Nanobody variants against phenazine biosynthesis protein PhzB 2

The nanobody covered a mostly helical surface of phenazine biosynthesis protein PhzB 2 from Actinomycetes, along with a short stretch of strand and a neighbouring loop. This surface mixed aliphatic and aromatic side chains with charged ones. All structures and binding outcomes came from computed models of the complex, and none was measured.

Target sequence: MWNDDHTELRRKNRATVEKYMNTTGQDRLKRHLLFTDDGIGGLWTNDTGKPIAIHGKDRLAAHAVWSLECFPDWVWTNIRIFETDDPNFFWVECDGVGAIRFPGYPEGQYENHFLHSFELADGLIRRQREFMNPFEQLRALGIPVPQVRREGIPT

Starting nanobody sequence: QVQLQESGGGLVQPGSSLRLSCAASGFTFSKYLMAWVRQAPGKGPEWVSSIFGDGSYTWYATSVKGRFSISRDNPSKTLYLQMNSLRPEDSAVYYCARVDPFSGDPFDGYRGQGTQVTVSS

Structure prediction before any mutation:
Amino acid sequence: MWNDDHTELRRKNRATVEKYMNTTGQDRLKRHLLFTDDGIGGLWTNDTGKPIAIHGKDRLAAHAVWSLECFPDWVWTNIRIFETDDPNFFWVECDGVGAIRFPGYPEGQYENHFLHSFELADGLIRRQREFMNPFEQLRALGIPVPQVRREGIPT
Amino acid sequence: QVQLQESGGGLVQPGSSLRLSCAASGFTFSKYLMAWVRQAPGKGPEWVSSIFGDGSYTWYATSVKGRFSISRDNPSKTLYLQMNSLRPEDSAVYYCARVDPFSGDPFDGYRGQGTQVTVSS
């Protein structure tokens, strides 16, 4: 297979993904600066079945303030970044853990397993998508989650 | 019923100051992240500033940082925006917003009717 050499572009884009995943604490309030002006970020899996997509760098800045209040000590762990044949597209596997503080619910301890995808343009994120198991978030909030049992499924 | 009522807008000259107020009712004000958003004619809505429910942290859009100051008085259920060194590009309808508690989107929650700020030379 013939392909143009995109080594420098892939390196630049990977550095942005690494900076996103390694941003913690108060620095999360500046994470929107890693996005294009019309960039999109958010949560693609939740209990409603519809993505929560935040459109635009300024809206992502506002969302980060909410995120810091609701997940004050959030950390990503076990981060693995996967390059693809497209120099502008990356996958990340990770875990995450921290407190969860939603209005109207008891404070809980939340942990989950995540996939993130990143579409980039010249070192800036055009779209970031977070994928996780929404049942773990509901359990952390004390919201009842029904069990689904499947007979005959091999383990 | 969630109600938000903005006030304090007006017509002012560049370099002037204004203080916006937002009276809140129908919810436990101190539990919610609050924001100011604005919309100028022919432009998309723009986030301006946010403040934690307990008032402990504030954050600002780059366009207003250093000139605007958000605050809240939880006993009186009132949100404020002090706007200093006003510029013509600050002209907009300003809305008090209760940030949606599940999405964190200040444009997806409750807003009031807005208050007009016009800065003209």
């Amino acid at each position: 297979m013939w392909n143009d050499d995109h080594t420098e572009l892939r390196r630049k884009n990977r550095a942005t993904v690494e900076k996103y995943m390694n941003t913690t604490g108060q620095d999360r309030l500046k994470r929107h600066l890693l996005f294009t002006d019309d960039g999109i970020g958010g949560l693609w899996t939740n209990d409603t079945g519809k993505p929560i997509a935040i459109h635009g760098k300024d809206r992502l800045a506002a969302h980060a303030v909410w995120s810091l209040e609701c997940f004050p000590d959030w950390v990503w762990t076990n981060i693995r970044i996967f390059e693809t044949d497209d120099p502008n597209f990356f996958w990340v596997e990770c875990d995450g853990v921290g407190a969860i503080r939603f209005p109207g619910y008891p404070e809980g301890q939340y942990e989950n397993h995540f996939l993130h995808s990143f579409e980039l343009a010249d070192g800036l994120i055009r779209r970031q998508r977070e994928f996780m198991n929404p049942f773990e978030q509901l359990r952390a909030l004390g919201i009842p989650v029904p069990q689904v049992r499947r007979e005959g499924i091999p383990t | 019923q969630v109600q938000l009522q903005e006030s304090g807008g007006g017509l002012v000259q560049p370099g002037s100051s204004l203080r916006l107020s937002c009276a809140a009712s129908g919810f436990t004000f101190s539990k919610y992240l609050m924001a100011w958003v604005r919309q100028a004619p022919g432009k998309g809505p723009e986030w301006v500033s946010s403040i934690f429910g307990d008032g402990s942290y504030t954050w600002y859009a780059t366009s207003v940082k250093g000139r605007f100051s958000i605050s809240r008085d939880n006993p009186s259920k009132t949100l404020y925006l002090q706007m200093n060194s006003l510029r013509p590009e600050d002209s907009a309808v300003y809305y008090c917003a209760r940030v949606d508690p599940f999405s964190g989107d200040p444009f997806d929650g409750y807003r009031g009717q807005g208050t007009q700020v016009t800065v003209s030379s």

Residues were numbered sequentially along each chain, not by an antibody scheme. Each trial made one replacement in the reference, meaning the best design up to that point, and was compared with it.

Trial 1. Binder Pro106, in CDR3, rested against target Ala62 and was changed to Leu. The replacement sharply reduced predicted affinity and was not kept. The variant could not be placed reliably on the target, so its contacts were unknown. The proline ring may have held the loop in shape while fitting a space too tight for leucine.

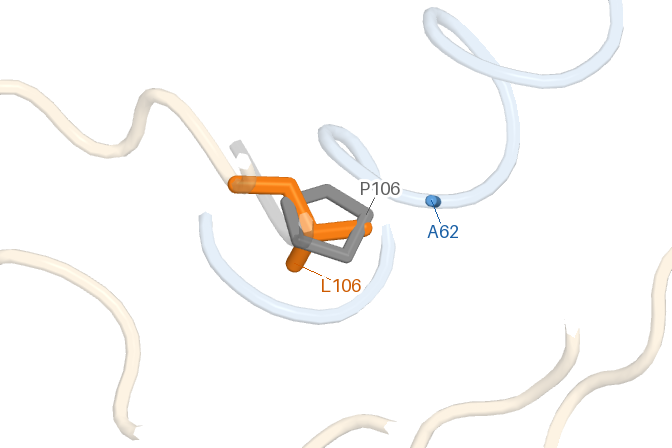
Pro106 to Leu beside target Ala62, with the old side chain in gray, the new one in orange and target residues in blue. Each close-up shows one of several predicted models, with close polar atoms joined by dashes; the text follows the consensus of the predictions, so the two can differ.

Trial 2. Binder Asp105, in CDR3, lay against Ile54 on the target's strand. With Asp105 to Glu, binding was expected to be far poorer, and the aspartate stayed. No dependable model of the complex emerged. Since glutamate preserved the charge and added only a methylene group, the length or geometry of the side chain probably mattered.

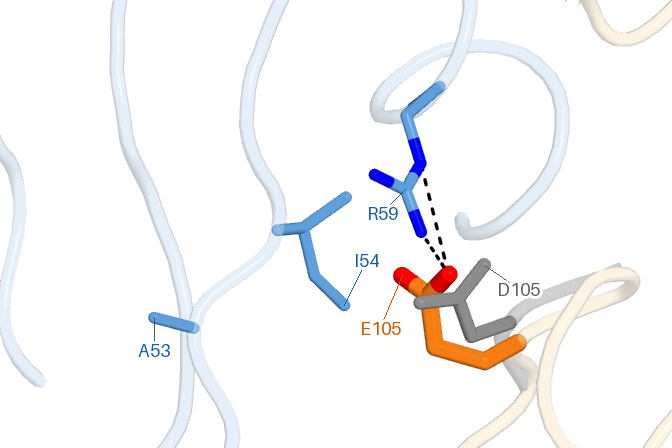
Asp105 to Glu, with target Ala53, Ile54 and Arg59.

Trial 3. Binder Phe52, in CDR2, covered Val65, Leu68 and Glu69 on a target helix. When it was changed to His, predicted binding went down steeply, and the replacement was dropped. The variant's position on the target was uncertain. A smaller, more polar ring was presumably a poor partner for the valine and leucine.

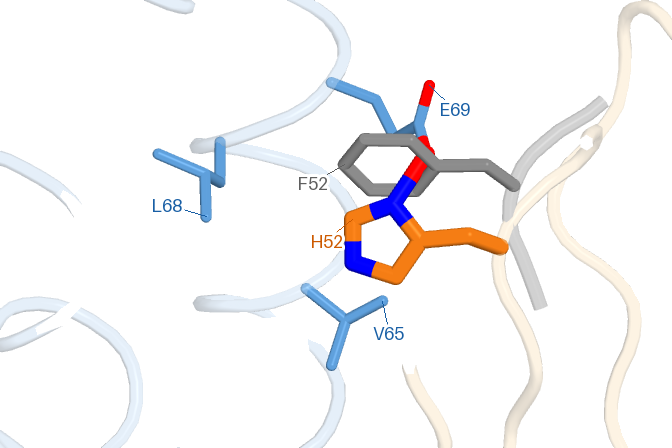
Phe52 to His, with target Val65, Leu68 and Glu69.

Trial 4. Phe52 to Lys replaced the same binder ring over target Val65, Leu68 and Glu69. This entry was a large predicted regression from the reference, which stood unchanged. It gave no trustworthy bound arrangement. Despite its long aliphatic stem, lysine lacked a flat face and would have brought a charge to a largely nonpolar patch.

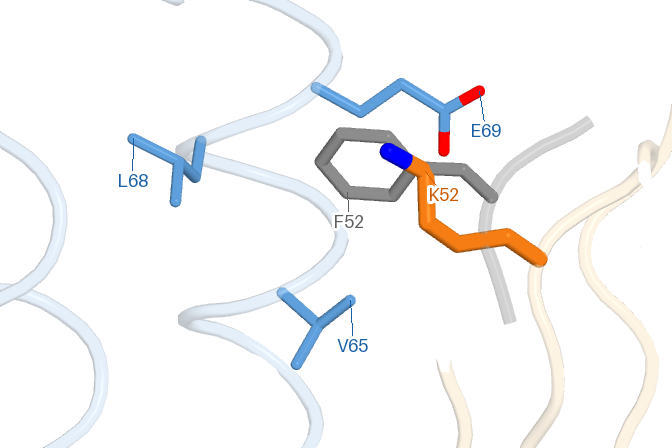
Phe52 to Lys, with target Val65, Leu68 and Glu69.

Trial 5. Asp105 to Thr altered the binder's contact with target Ile54. The replacement greatly reduced computed affinity and was discarded. The model was too uncertain to assign new contacts. Threonine's methyl group might have seemed suited to an isoleucine neighbour, so that contact did not explain the loss. Together with the glutamate result, it suggested that CDR3 needed a short acidic residue here.

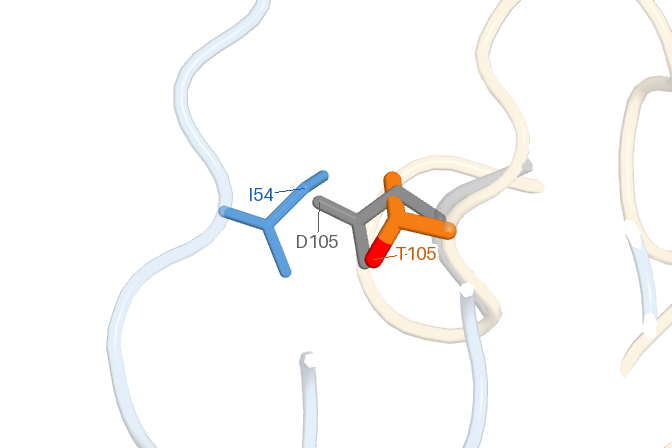
Asp105 to Thr, overlaid on the reference pose, with target Ile54.

Trial 6. Binder Leu33, in CDR1, sat among target Val65, Trp66 and Glu69. With Leu33 to Tyr, binding was predicted to be much poorer, and leucine was retained. The nanobody had no well-defined placement. A long, rigid phenol probably could not fit where the compact leucine met the helix.

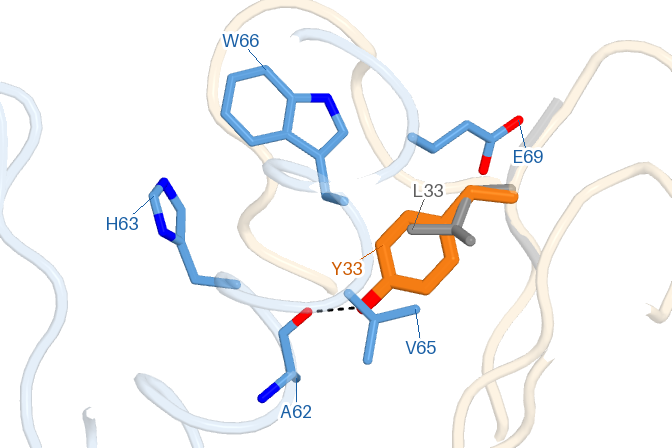
Leu33 to Tyr, with target Ala62, His63, Val65, Trp66 and Glu69.

Trial 7. Binder Tyr32, also in CDR1, leaned on Pro103 in a target loop. On changing Tyr32 to Leu, modelled binding fell a long way, so the reference stayed as it was. No reliable contacts could be read from the variant. Aromatic faces stack well on proline rings, and leucine's hydrophobicity alone may have been insufficient.

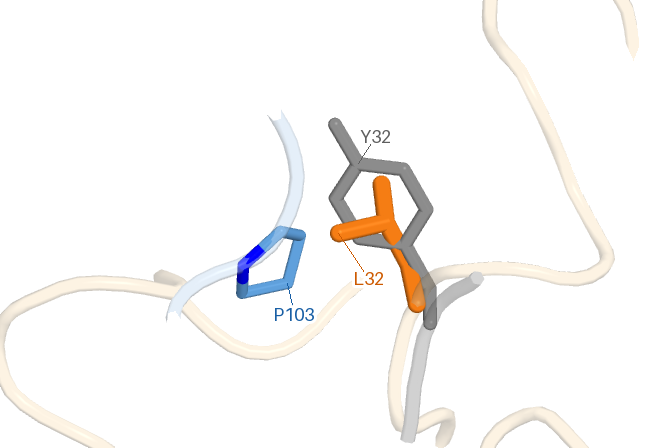
Tyr32 to Leu, with target Pro103.

Trial 8. Binder Phe102, in CDR3, was changed to Trp. It had touched two aromatic loop residues, the target's own Phe102 and Tyr105. This entry was a large predicted improvement and became the reference. Trp102 kept both contacts and also reached target Leu138 and Leu141 on a helix and Ile143 just beyond it. The larger indole probably filled a hydrophobic recess that the phenyl ring had only partly occupied.

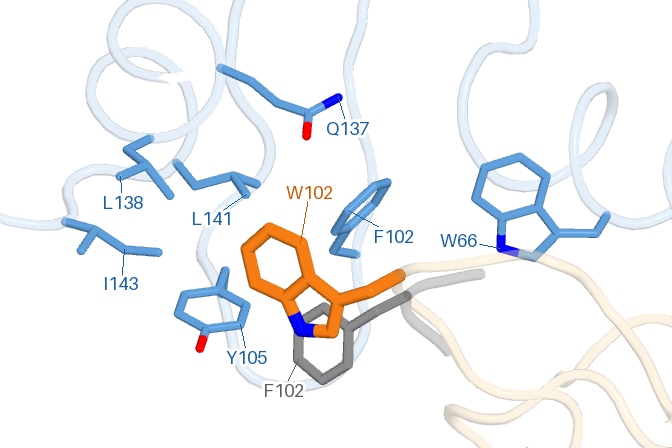
Binder Phe102 to Trp, with target Trp66, Phe102, Tyr105, Gln137, Leu138, Leu141 and Ile143.

Trial 9. Leu33 to Tyr was made again, now in the binder carrying Trp102, where the leucine still met target Val65, Trp66 and Glu69. The replacement severely reduced predicted affinity and was not carried forward. Once more, the complex could not be modelled with confidence. The same result on two backgrounds pointed to a local problem, most likely crowding, that better packing elsewhere did not offset.

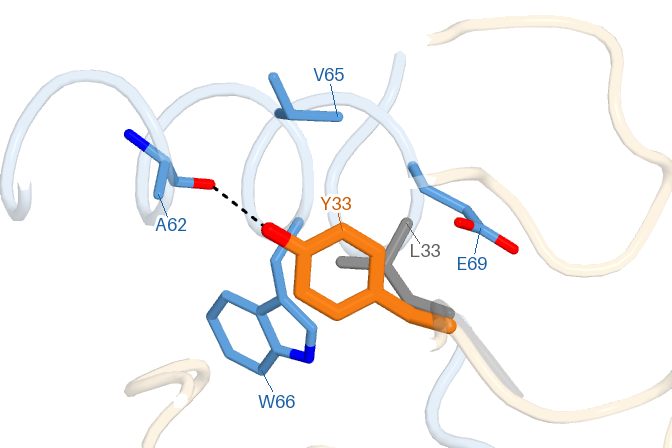
Leu33 to Tyr, with target Ala62, Val65, Trp66 and Glu69.

Trial 10. Binder Gly53, in CDR2, formed a backbone hydrogen bond to target Glu69. With Gly53 to Ser, binding was expected to be better, and this variant became the reference. Ser53 kept the backbone bond and added a second through its hydroxyl. Binder Asp54 now lay near the like-charged target Glu69, but the extra bond apparently outweighed any repulsion.

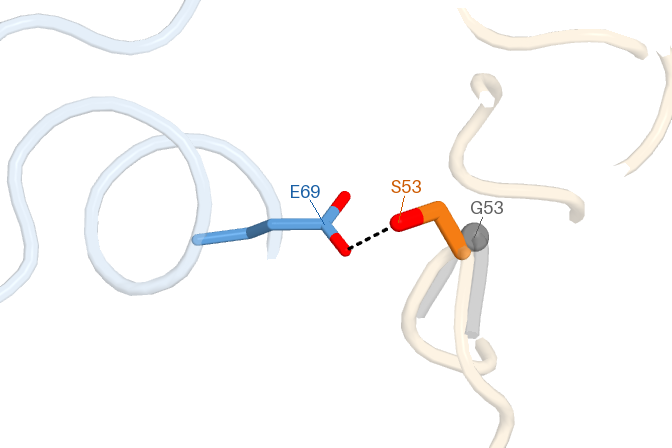
Gly53 to Ser, with target Glu69.

Trial 11. Binder Tyr57, in CDR2, had hydrogen-bonded to target Gln26 in the starting design, but in the current reference it lay against target Leu29. When it was changed to Phe, predicted binding went up, and the replacement joined Trp102 and Ser53 in the reference. Phe57 touched the same leucine, so the contacts alone did not explain the gain. Removing a hydroxyl that no longer had a partner on the target may have suited this nonpolar neighbour.

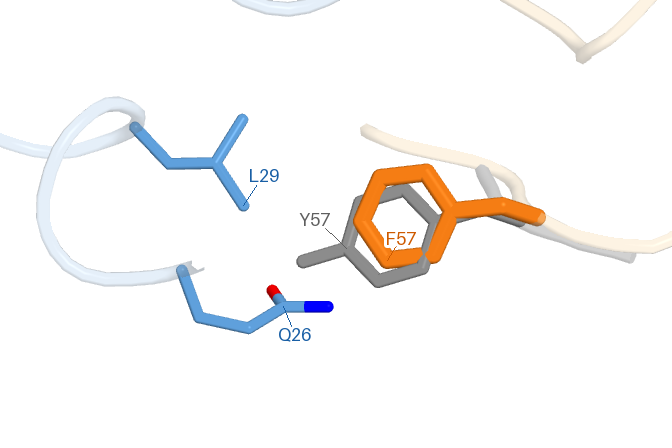
Tyr57 to Phe, with target Gln26 and Leu29.

Trial 12. Val99 to Glu replaced a binder CDR3 residue that pressed against target Trp66. This entry was a large computed regression, and valine was kept. Glu99 only grazed the tryptophan. Elsewhere, binder Trp102 lost its contact with target Ile143, and binder Ser103 lost its backbone hydrogen bond to target His63. A carboxylate at this hydrophobic contact seemed to unsettle other parts of CDR3 as well.

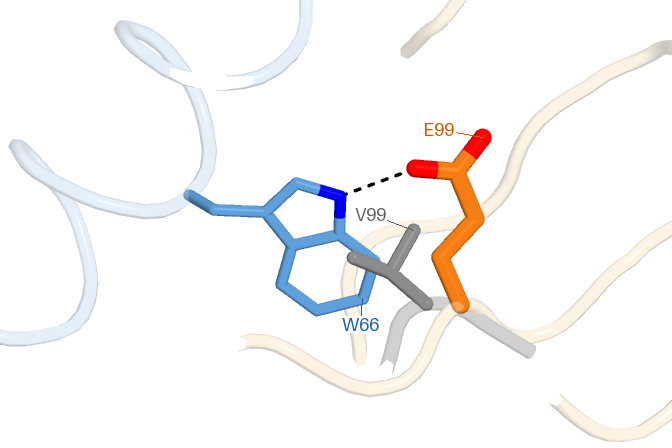
Val99 to Glu, with target Trp66.

Trial 13. Binder Phe107, in CDR3, lay along target Arg59 and was changed to Tyr. The replacement was roughly neutral for predicted affinity and was not adopted. Tyr107 met the same arginine and formed no new hydrogen bond to the target. The ring common to both residues probably supplied the interaction.

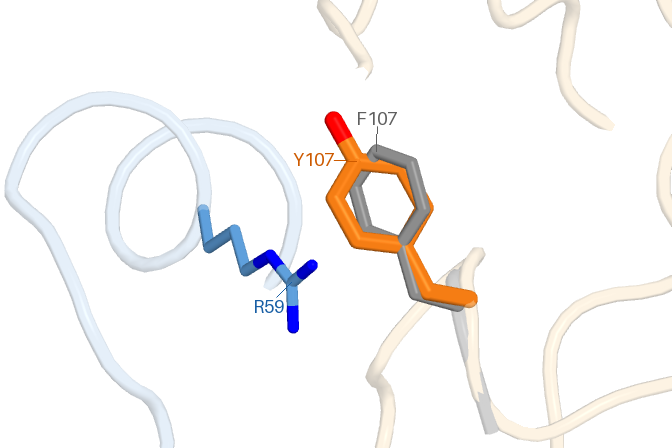
Phe107 to Tyr, with target Arg59.

Trial 14. Binder Ser53 held target Glu69 through both backbone and side-chain hydrogen bonds. With Ser53 to Tyr, binding was predicted to be far poorer, so serine remained. No convincing bound structure was obtained. Tyrosine also offered a hydroxyl, but at the far end of a bulky ring. Since glycine was tolerated and serine preferred, the position probably had room only for a small residue.

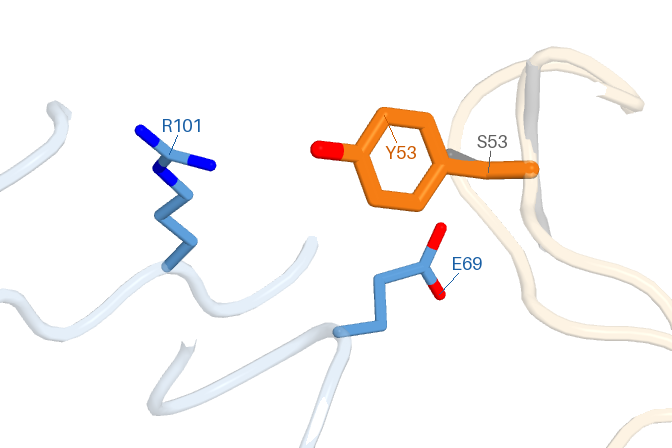
Ser53 to Tyr, overlaid on the reference pose, with target Glu69 and Arg101.

Trial 15. Binder Phe52 still covered target Val65, Leu68 and Glu69. On changing Phe52 to Asn, modelled binding dropped sharply, and the variant was set aside. Asn52 left Leu68 and only brushed the other two. Binder Trp47 gained a contact with target Asp58, binder Trp59 reached target His32 and Ala61, and binder Asp54 was no longer close to target Glu69. These shifts evidently did not compensate. As with histidine and lysine, the likely cause was the loss of a broad nonpolar face against the helix.

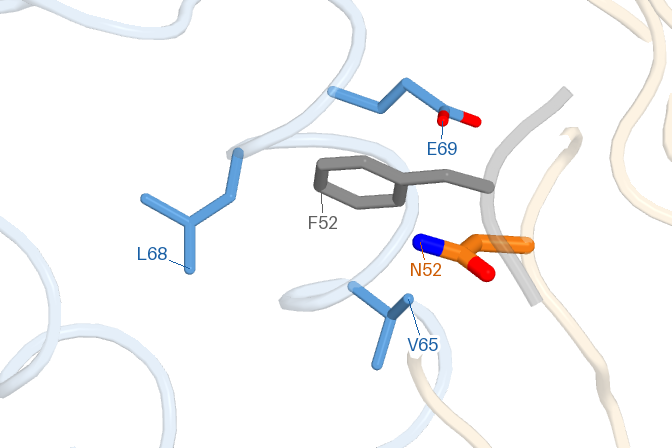
Phe52 to Asn, with target Val65, Leu68 and Glu69.

Trial 16. Trp59 to Tyr replaced a binder CDR2 residue that bridged target Leu29 and Val65. This entry showed essentially no predicted change from the reference, which kept its tryptophan. Tyr59 preserved both contacts and added a hydrogen bond to the backbone of target Leu29. That bond may have roughly balanced the smaller ring surface.

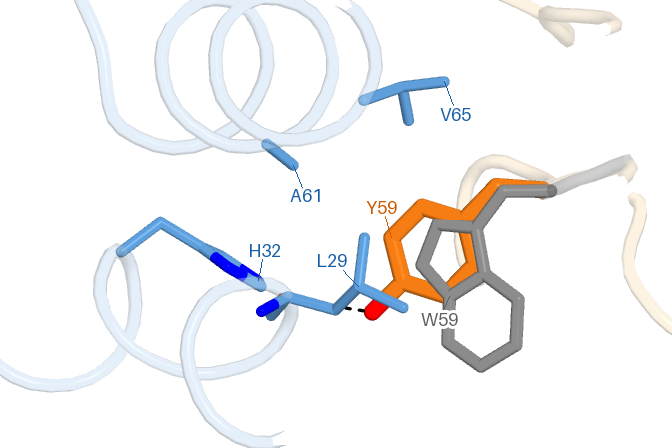
Trp59 to Tyr, with target Leu29, His32, Ala61 and Val65.

The best design overall was the reference set in trial 11, carrying Phe102 to Trp, Gly53 to Ser and Tyr57 to Phe. It ranked far above the starting design in predicted binding, and its interface was modelled with confidence.

Final nanobody sequence: QVQLQESGGGLVQPGSSLRLSCAASGFTFSKYLMAWVRQAPGKGPEWVSSIFSDGSFTWYATSVKGRFSISRDNPSKTLYLQMNSLRPEDSAVYYCARVDPWSGDPFDGYRGQGTQVTVSS

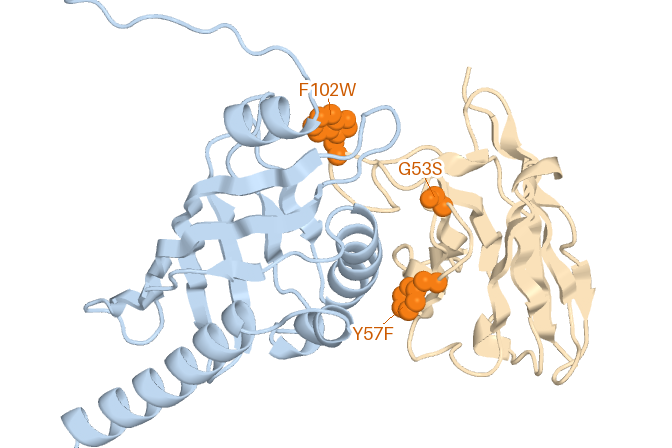
The whole final complex, with the target in pale blue, the binder in pale orange and the side chains that differ from the start as orange spheres.

The predictions favored a binder that covered the target helix from Ala62 to Glu69 with closely fitted nonpolar side chains: compact Leu33, Val99 and Pro106, and the ring of Phe52. The largest predicted gain came from tryptophan at binder position 102, spanning the target's aromatic loop and its Leu138, Leu141 and Ile143. A small hydrogen-bond donor suited binder position 53, opposite target Glu69, and a plain phenyl ring suited position 57, against target Leu29. Binder Tyr32 and Asp105 were best left in place, while positions 59 and 107 each accepted tyrosine with little predicted effect.

The changes to avoid, according to the models, were polar or charged residues at binder position 52, an acid at 99, and bulky replacements at 33, 53 or 106. Losing the ring at 32, or exchanging the short acid at 105 for glutamate or threonine, was also strongly disfavored.